Designing a minibinder against a Syntrophomonadaceae phosphoesterase

The target is a phosphoesterase from Syntrophomonadaceae, possibly a single domain of the protein. The site spans a helix bearing leucine and tyrosine side chains, neighbouring strands and nearby loops.

Target sequence: MKIAVTGDTHGQVDKILKAIKKQQVDVIIFTGDYVRDARFLEEKLQLPVFSVAGNCDARGEEQQERQIELAQKKFFVTHGHRLYVKRGLQSLYYRAQEVEAQVAIFGHTHTPFCQEVEGIWLINPGSPTYPRGLNPKETYVIINVENNRIFPMVLSLN

Starting binder, a helical design of 63 residues: SRLIDMFKYYASYLSESELQQAINQLAEVLAEGKLSPENSLADILEKMKLVAEIRKDIRRRRQ

Computed backbone of the complex, before any changes:
Amino acid sequence: MKIAVTGDTHGQVDKILKAIKKQQVDVIIFTGDYVRDARFLEEKLQLPVFSVAGNCDARGEEQQERQIELAQKKFFVTHGHRLYVKRGLQSLYYRAQEVEAQVAIFGHTHTPFCQEVEGIWLINPGSPTYPRGLNPKETYVIINVENNRIFPMVLSLN
Amino acid sequence: SRLIDMFKYYASYLSESELQQAINQLAEVLAEGKLSPENSLADILEKMKLVAEIRKDIRRRRQ
């Protein structure tokens, strides 16, 4: 199974649409900001899109968190603003552990992160359009799940 | 320097594979040539800190 992860698109979707189309994925996970961008991707690609609301999305527009089972792996998905991910990842890690997820996906920071910590993958796709940090790069993530193993990869846009 | 001391501190909380990944990422950032060596190290230290802080908190709770 091949999963695309993106978010924090903030209304600019042309680059990420083209990139995901070339990857030929089975499903998309979208971390919020903006949920309407996830709906645009779903319409254009005709693929399942699982989205959560970001801090810039209207109240009630989408779920704040999701627990999704894909290829027999449990994914915890949040934008991350409610778990204070700009201050550190401790709350995200413990929330993922509490719900017994193998993968925790978050956004909000516009900075890619991809590391397995104490048995849980913590994954932020960054932003394909508005990257932040000392070395800003337009990014998204591809996750391959094969043979009961998880293979995430951070990819840059051209 | 202070950044090297910070690297040693955070590295003490990382697994061997996590540390190797951080070293590989630093080499990549340096090869890109867009940041000074100091800022390249600072960039990698931000990611190392996130992992180190989780493990530090786990150790504290297990006491």

Nothing here is measured in an experiment; structures and binding outcomes alike are computed predictions. Each trial makes substitutions in the best design so far, called the template, and is compared with it.

How does predicted affinity change with K34S+E46S? It rises, and this variant becomes the template. In the binder's loop, Lys34 has no steady partner, while Ser34 grazes target Asn135. In helix 3, Ser46 gives up a faint contact with target Leu134. Elsewhere, binder Glu18 and Gln21 gain contacts with target Gln115, and binder Asp43 stops packing against Leu134. The benefit may be indirect, and neither substitution can be credited alone.

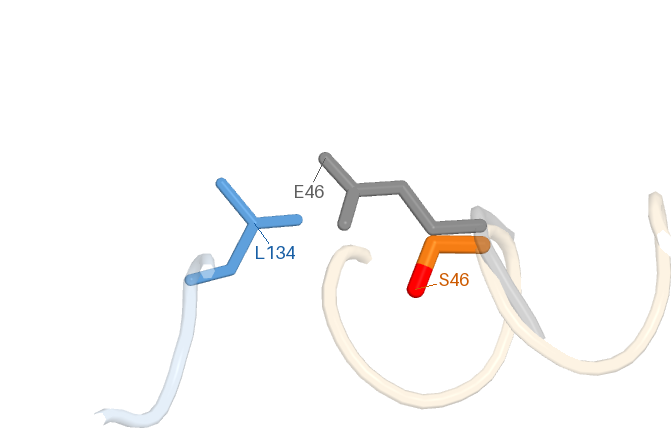
E46S beside target Leu134, with the old side chain gray, the new one orange and the target blue. Dashes in these pictures mark polar contacts in a single prediction; a bond that most other predictions lack is treated as absent in the text.

Does predicted binding go down after A22R+K47E+I58M? Yes, sharply, and the binder can no longer be placed reliably. In the template, Ala22 brushes target Gln115, Lys47 lies against target Phe113, and Ile58 meets target Tyr93, Tyr94 and Glu118. Disturbing either packed position could be responsible. The template stays.

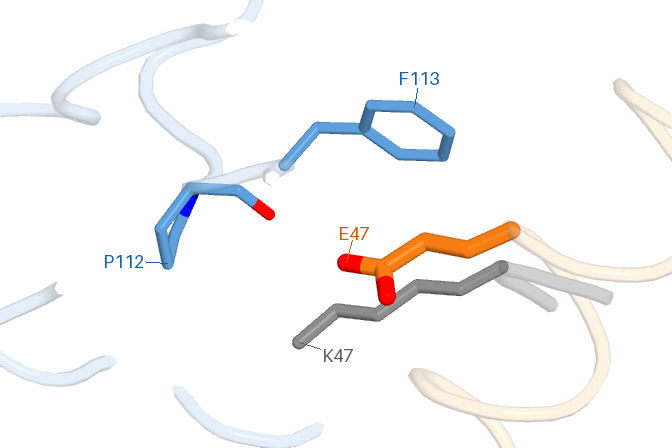
K47E laid onto the earlier design's pose, near target Pro112 and Phe113.

Is S46M+I58H predicted to improve binding, or is it a liability? It is a large predicted liability and is dropped. Position 46 has no steady contact either way. His58 still reaches target Tyr93 and Glu118, but has a backbone hydrogen bond to Tyr94 in place of packing. Binder helix 2 also loses hydrogen bonds along the target's Cys114 to Glu116 strand. A polar ring may suit the tyrosines less well than isoleucine does.

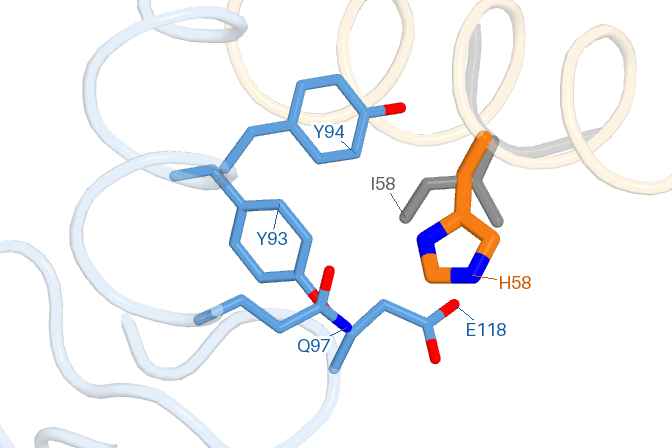
I58H with target Tyr93, Tyr94, Gln97 and Glu118.

Is Q25S+L35T+I58M expected to increase affinity? No, a large decrease is expected, so the template stands. The shorter Ser25 loses glutamine's hydrogen bond to the backbone of target Cys114, Thr35 loses leucine's packing against target Asn135, and Met58 no longer rests on target Tyr93. Other polar links break too, and a new hydrogen bond from binder Ser40 to Asn135 evidently cannot compensate.

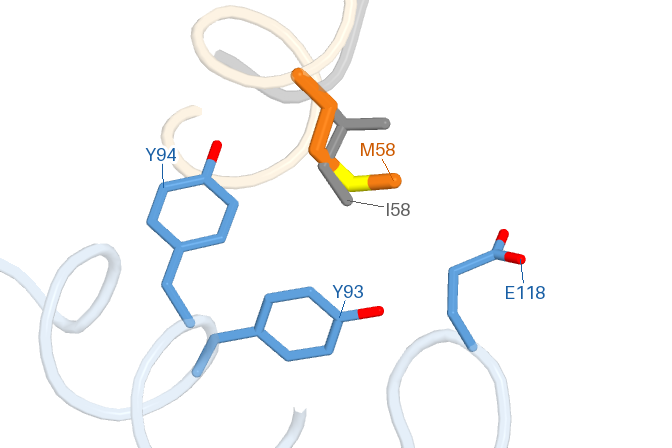
I58M with target Tyr93, Tyr94 and Glu118.

What effect does R55N have on affinity? Predicted affinity increases, and the substitution enters the template. Arg55 in helix 3 packs against target Glu118 and forms a salt bridge with it, whereas Asn55 only skims target Val117 and Glu118. The contacts do not explain the gain, but this salt bridge appears dispensable.

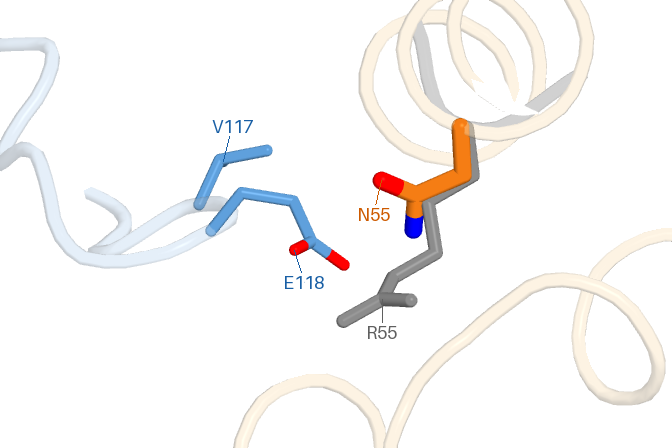
R55N beside target Val117 and Glu118.

What happens to predicted affinity with Q25H+N55F? It falls steeply, with no dependable bound arrangement, and the pair is discarded. It replaces Gln25, which bonds to the backbone of target Cys114, and puts a bulky ring where Asn55 lightly meets target Val117 and Glu118. Lost hydrogen bonding or crowding could each contribute.

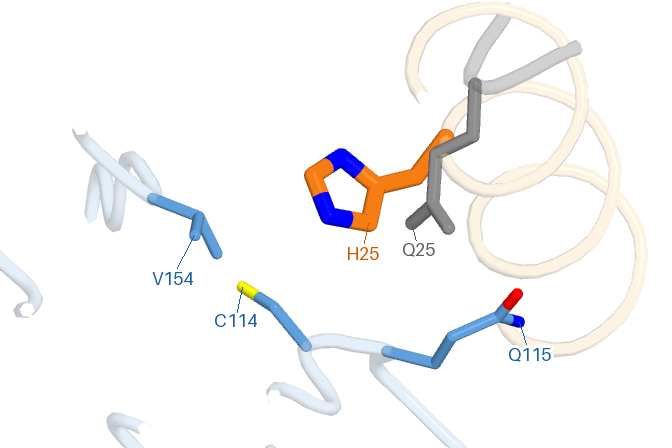
Q25H laid onto the earlier design's pose, near target Cys114, Gln115 and Val154.

Does binding weaken after D43Y? No, it is predicted to stay about level, and the template keeps Asp43. That helix 3 residue hardly reaches target Leu134 and Asn135, while tyrosine packs against both. Hydrogen bonds also appear from binder Ser34 to target Lys137 and from binder Lys47 to the backbone of target Pro112. Added contacts do not guarantee a better design.

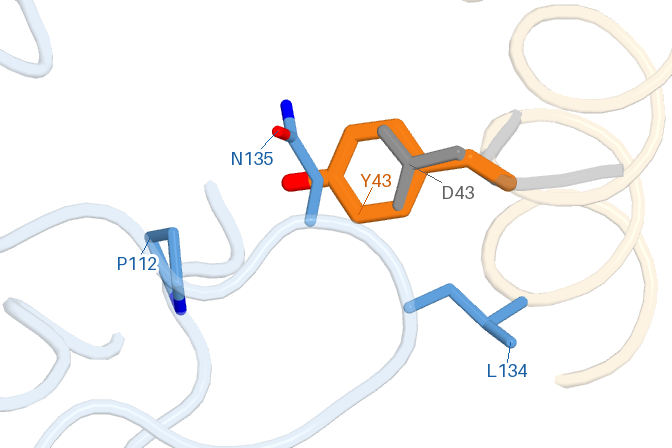
D43Y with target Pro112, Leu134 and Asn135.

Does I54A help binding or hurt it? It is predicted to hurt badly, leaving no convincing complex, and is not kept. Ile54 in helix 3 sits among target Leu89, Gln90, Tyr93 and Val117. Alanine probably leaves this largely hydrophobic hollow unfilled. As the only substitution in the trial, it shows that the modelled interface depends on this side chain.

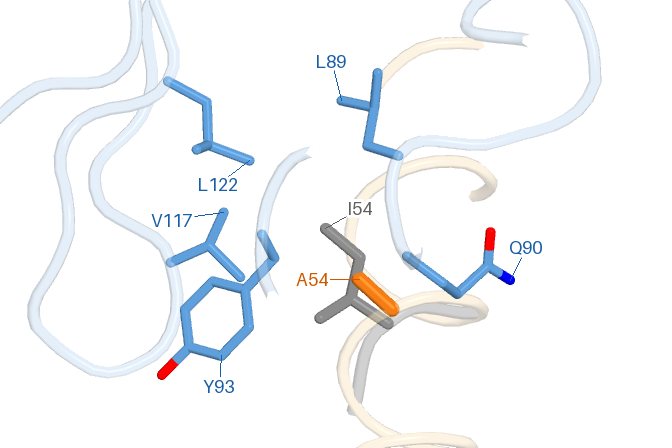
I54A among target Leu89, Gln90, Tyr93, Val117 and Leu122.

Is S1N+A22F+A42K expected to raise affinity? No, a decrease is expected, and the template is unchanged. Position 1 still has no steady partner, and position 42 still only grazes target Leu134. Phe22 packs against target Gln115 as alanine could not, but binder Gln21 loses that packing and binder Gln25 shifts its hydrogen bond from target Cys114 to Gln115. The salt bridge from binder Glu32 to target Lys137 also goes. The ring may be displacing helix 2.

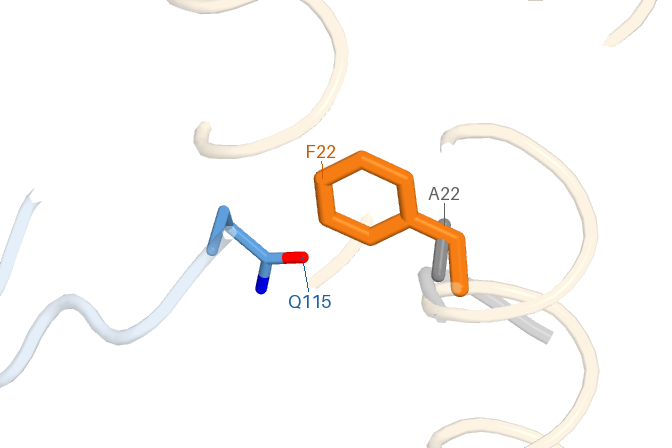
A22F beside target Gln115.

How does S46N+I54L+I58V affect affinity? Predicted affinity decreases, so none of these is retained. Asn46 loses a light touch on target Leu134, and Val58 keeps isoleucine's partners. Leu54 holds target Gln90, Tyr93 and Val117 but loses Leu89. Gains elsewhere, including a salt bridge from binder Arg62 to target Glu118, do not rescue the design. Shape may matter at position 54, though the trial does not isolate it.

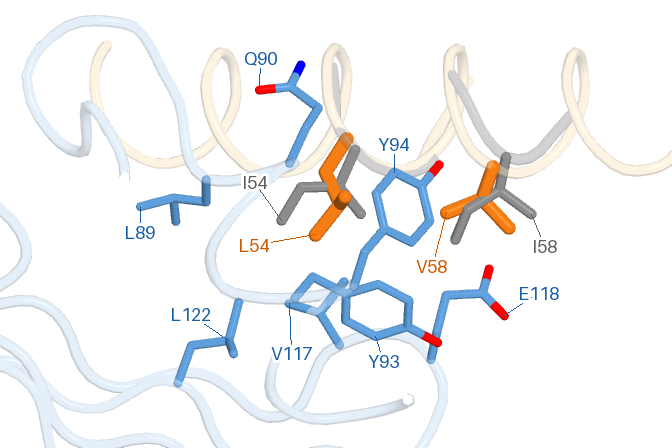
I54L+I58V with target residues including Leu89, Tyr93, Tyr94 and Val117.

How does predicted affinity respond to E18S+L35Q+D57Q? It drops greatly, the binder's placement becomes uncertain, and the template stays. Binder Glu18 had been lying against target Val117 and bonding to the Glu118 backbone, despite their like charges. Binder Leu35 had covered target Asn135, and binder Asp57 had met target Gln90 and bonded to Tyr94. With separate parts of the interface changed together, the cause cannot be assigned.

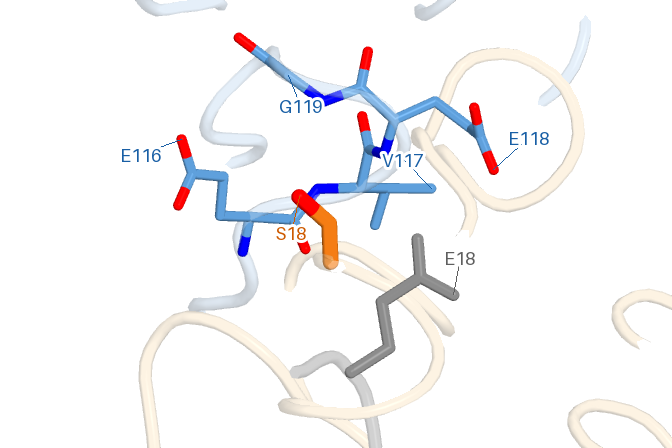
E18S laid onto the earlier design's pose, near target Glu116, Val117, Glu118 and Gly119.

Does predicted binding decline after A22S+N55L? Yes, severely, with no trustworthy bound structure, and the pair is rejected. Ala22 only brushes target Gln115, as Asn55 does target Val117 and Glu118, so lost contacts explain little. Leucine, like phenylalanine earlier, may be unwelcome beside the charged Glu118, but neither is tested alone.

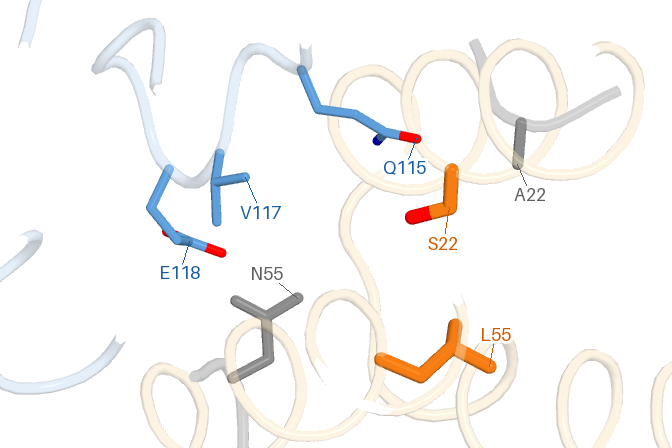
A22S+N55L laid onto the earlier design's pose, near target Gln115, Val117 and Glu118.

Is A22N+D43Y+S46E an improvement or a liability? It improves predicted binding and becomes the template. Asn22 turns a faint contact with target Gln115 into a hydrogen bond, though binder Val51 stops packing there. Tyr43 settles against target Leu134 and Asn135, and the restored Glu46 now packs against Leu134 too. The hydrogen bonds from binder Ser34 and Lys47 seen with D43Y return. Since D43Y alone is neutral, the gain probably needs Asn22, Glu46 or both, perhaps together with the tyrosine.

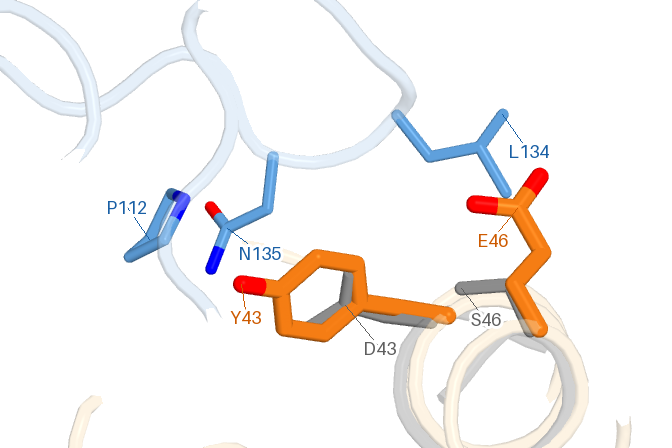
D43Y+S46E with target Pro112, Leu134 and Asn135.

Is E53Q expected to strengthen binding? No, little change is expected, and Glu53 remains. This helix 3 residue just reaches target Gln90, and glutamine adds only glancing contacts with target Arg87 and Gly88. Its charge seems to matter little at the interface's edge.

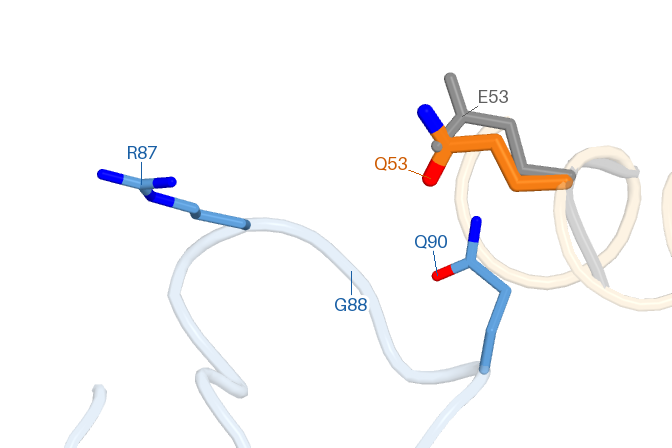
E53Q near target Arg87, Gly88 and Gln90.

What does R61N do to affinity? It has no discernible predicted effect, so Arg61 stays. Near the end of helix 3, arginine's packing against target Tyr94 gives way to a hydrogen bond from asparagine, while binder Ile58 loses its backbone hydrogen bond to the same tyrosine. The changes may roughly cancel.

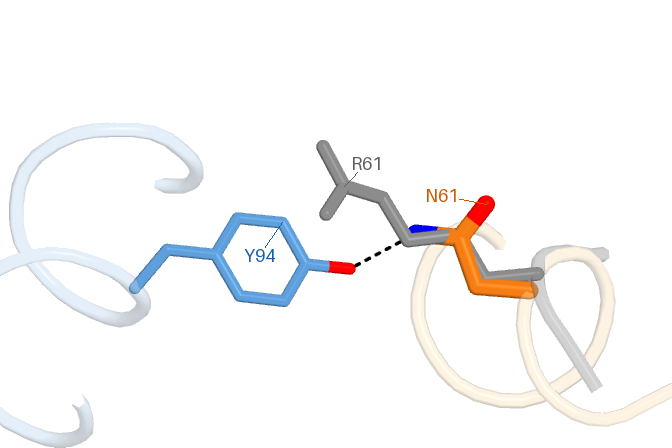
R61N beside target Tyr94.

What change in predicted affinity follows E46I? It falls sharply, and Glu46 is kept. Although hydrophobic, isoleucine scarcely reaches target Leu134, against which glutamate packs. Binder Gln21 also loses its packing with target Gln115 and Glu116, and binder Ser34 its bond to target Lys137. Since small serine is tolerated here in earlier templates, the trouble may be isoleucine's branching near the backbone more than its shorter reach.

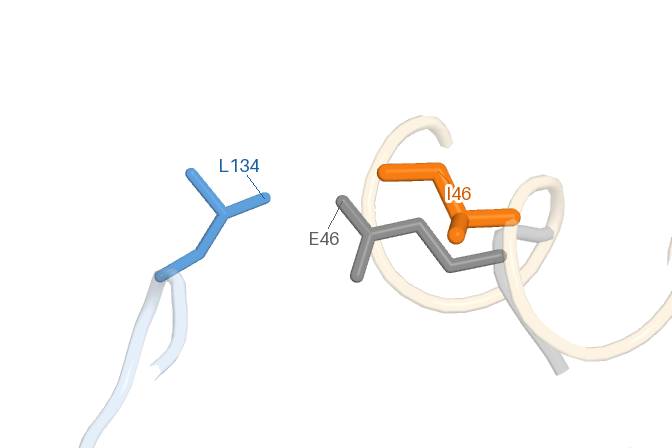
E46I beside target Leu134.

Does binding go down after V51Q+I54T? Yes, the predicted loss is large, no reliable complex emerges, and the template holds. Val51 rests against target Val117, which Ile54 also meets along with target Leu89, Gln90 and Tyr93. Polar replacements probably suit this greasy surface poorly, and threonine also fills less space.

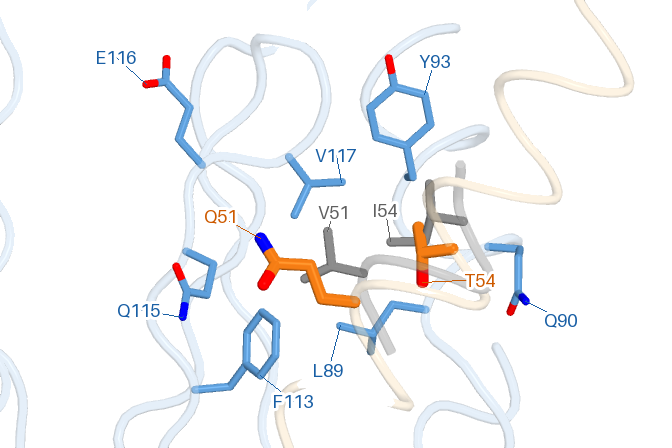
V51Q+I54T with target residues including Leu89, Tyr93, Phe113 and Val117.

Does R2E+E32D improve binding or impair it? Neither; it is about neutral in the prediction and is not carried forward. Position 2 in helix 1 has no steady target contact with either charge. In helix 2, Asp32 preserves glutamate's salt bridge to target Lys137, suggesting that either acid serves.

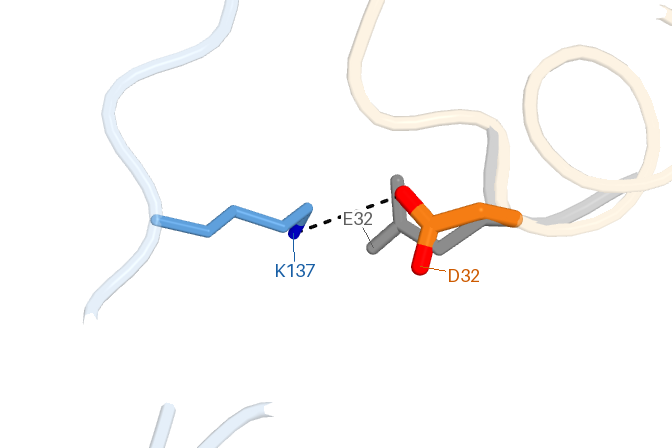
E32D beside target Lys137.

Is E18V+L50I expected to increase affinity? No, a large decrease is expected, and the pair is dropped. Ile50 keeps leucine's partners, target Leu89 and Phe113. Val18 removes a like charge near target Glu118 but loses the hydrogen bond to its backbone, and binder Gln21 loses its hold on target Gln115 and Glu116. This points to a loosened helix 2, without clearing L50I.

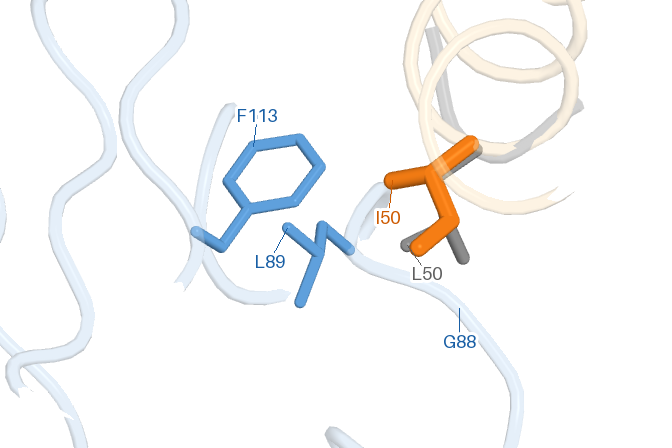
L50I with target Gly88, Leu89 and Phe113.

The best design overall is the template produced by A22N+D43Y+S46E. With position 46 back to glutamate, it differs from the start by A22N+K34S+D43Y+R55N. It is predicted to be far better than the starting binder, and its interface is modelled with confidence.

Final sequence: SRLIDMFKYYASYLSESELQQNINQLAEVLAEGSLSPENSLAYILEKMKLVAEINKDIRRRRQ

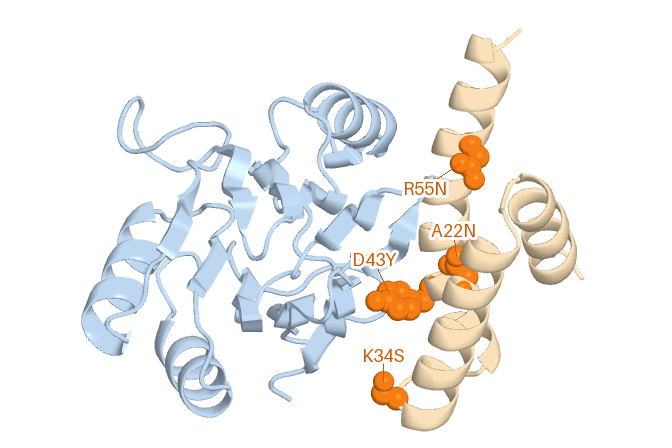
The final complex, with the target pale blue, the binder pale orange and side chains that differ from the start as orange spheres.

The predictions favor a hydrophobic face on binder helix 3: Leu50 against target Leu89 and Phe113, Val51 against Val117, Ile54 among Leu89, Tyr93 and Val117, and Ile58 against Tyr93 and Tyr94. The evidence is most direct for Ile54. Every variant replacing Ile58 also fares worse, though always with other substitutions. Binder Asp57 adds a hydrogen bond to target Tyr94, and binder Lys47 lies along target Phe113.

Around that face, they favor polar side chains at binder positions 18, 21, 22 and 25 that hydrogen bond along target Cys114 to Glu118, largely to its backbone. Binder Leu35, Tyr43 and Glu46 cover the target's Leu134 and Asn135 loop, while Ser34 and an acid at position 32 meet target Lys137. Asparagine is preferred to arginine at binder position 55, and positions 2, 53 and 61 tolerate the polar replacements tried. The predictions argue against shrinking Ile54 or placing isoleucine at 46 and, less certainly, against polar residues at 51 and 54, large hydrophobic residues at 22 or 55, and giving up the hydrogen bonds of helix 2.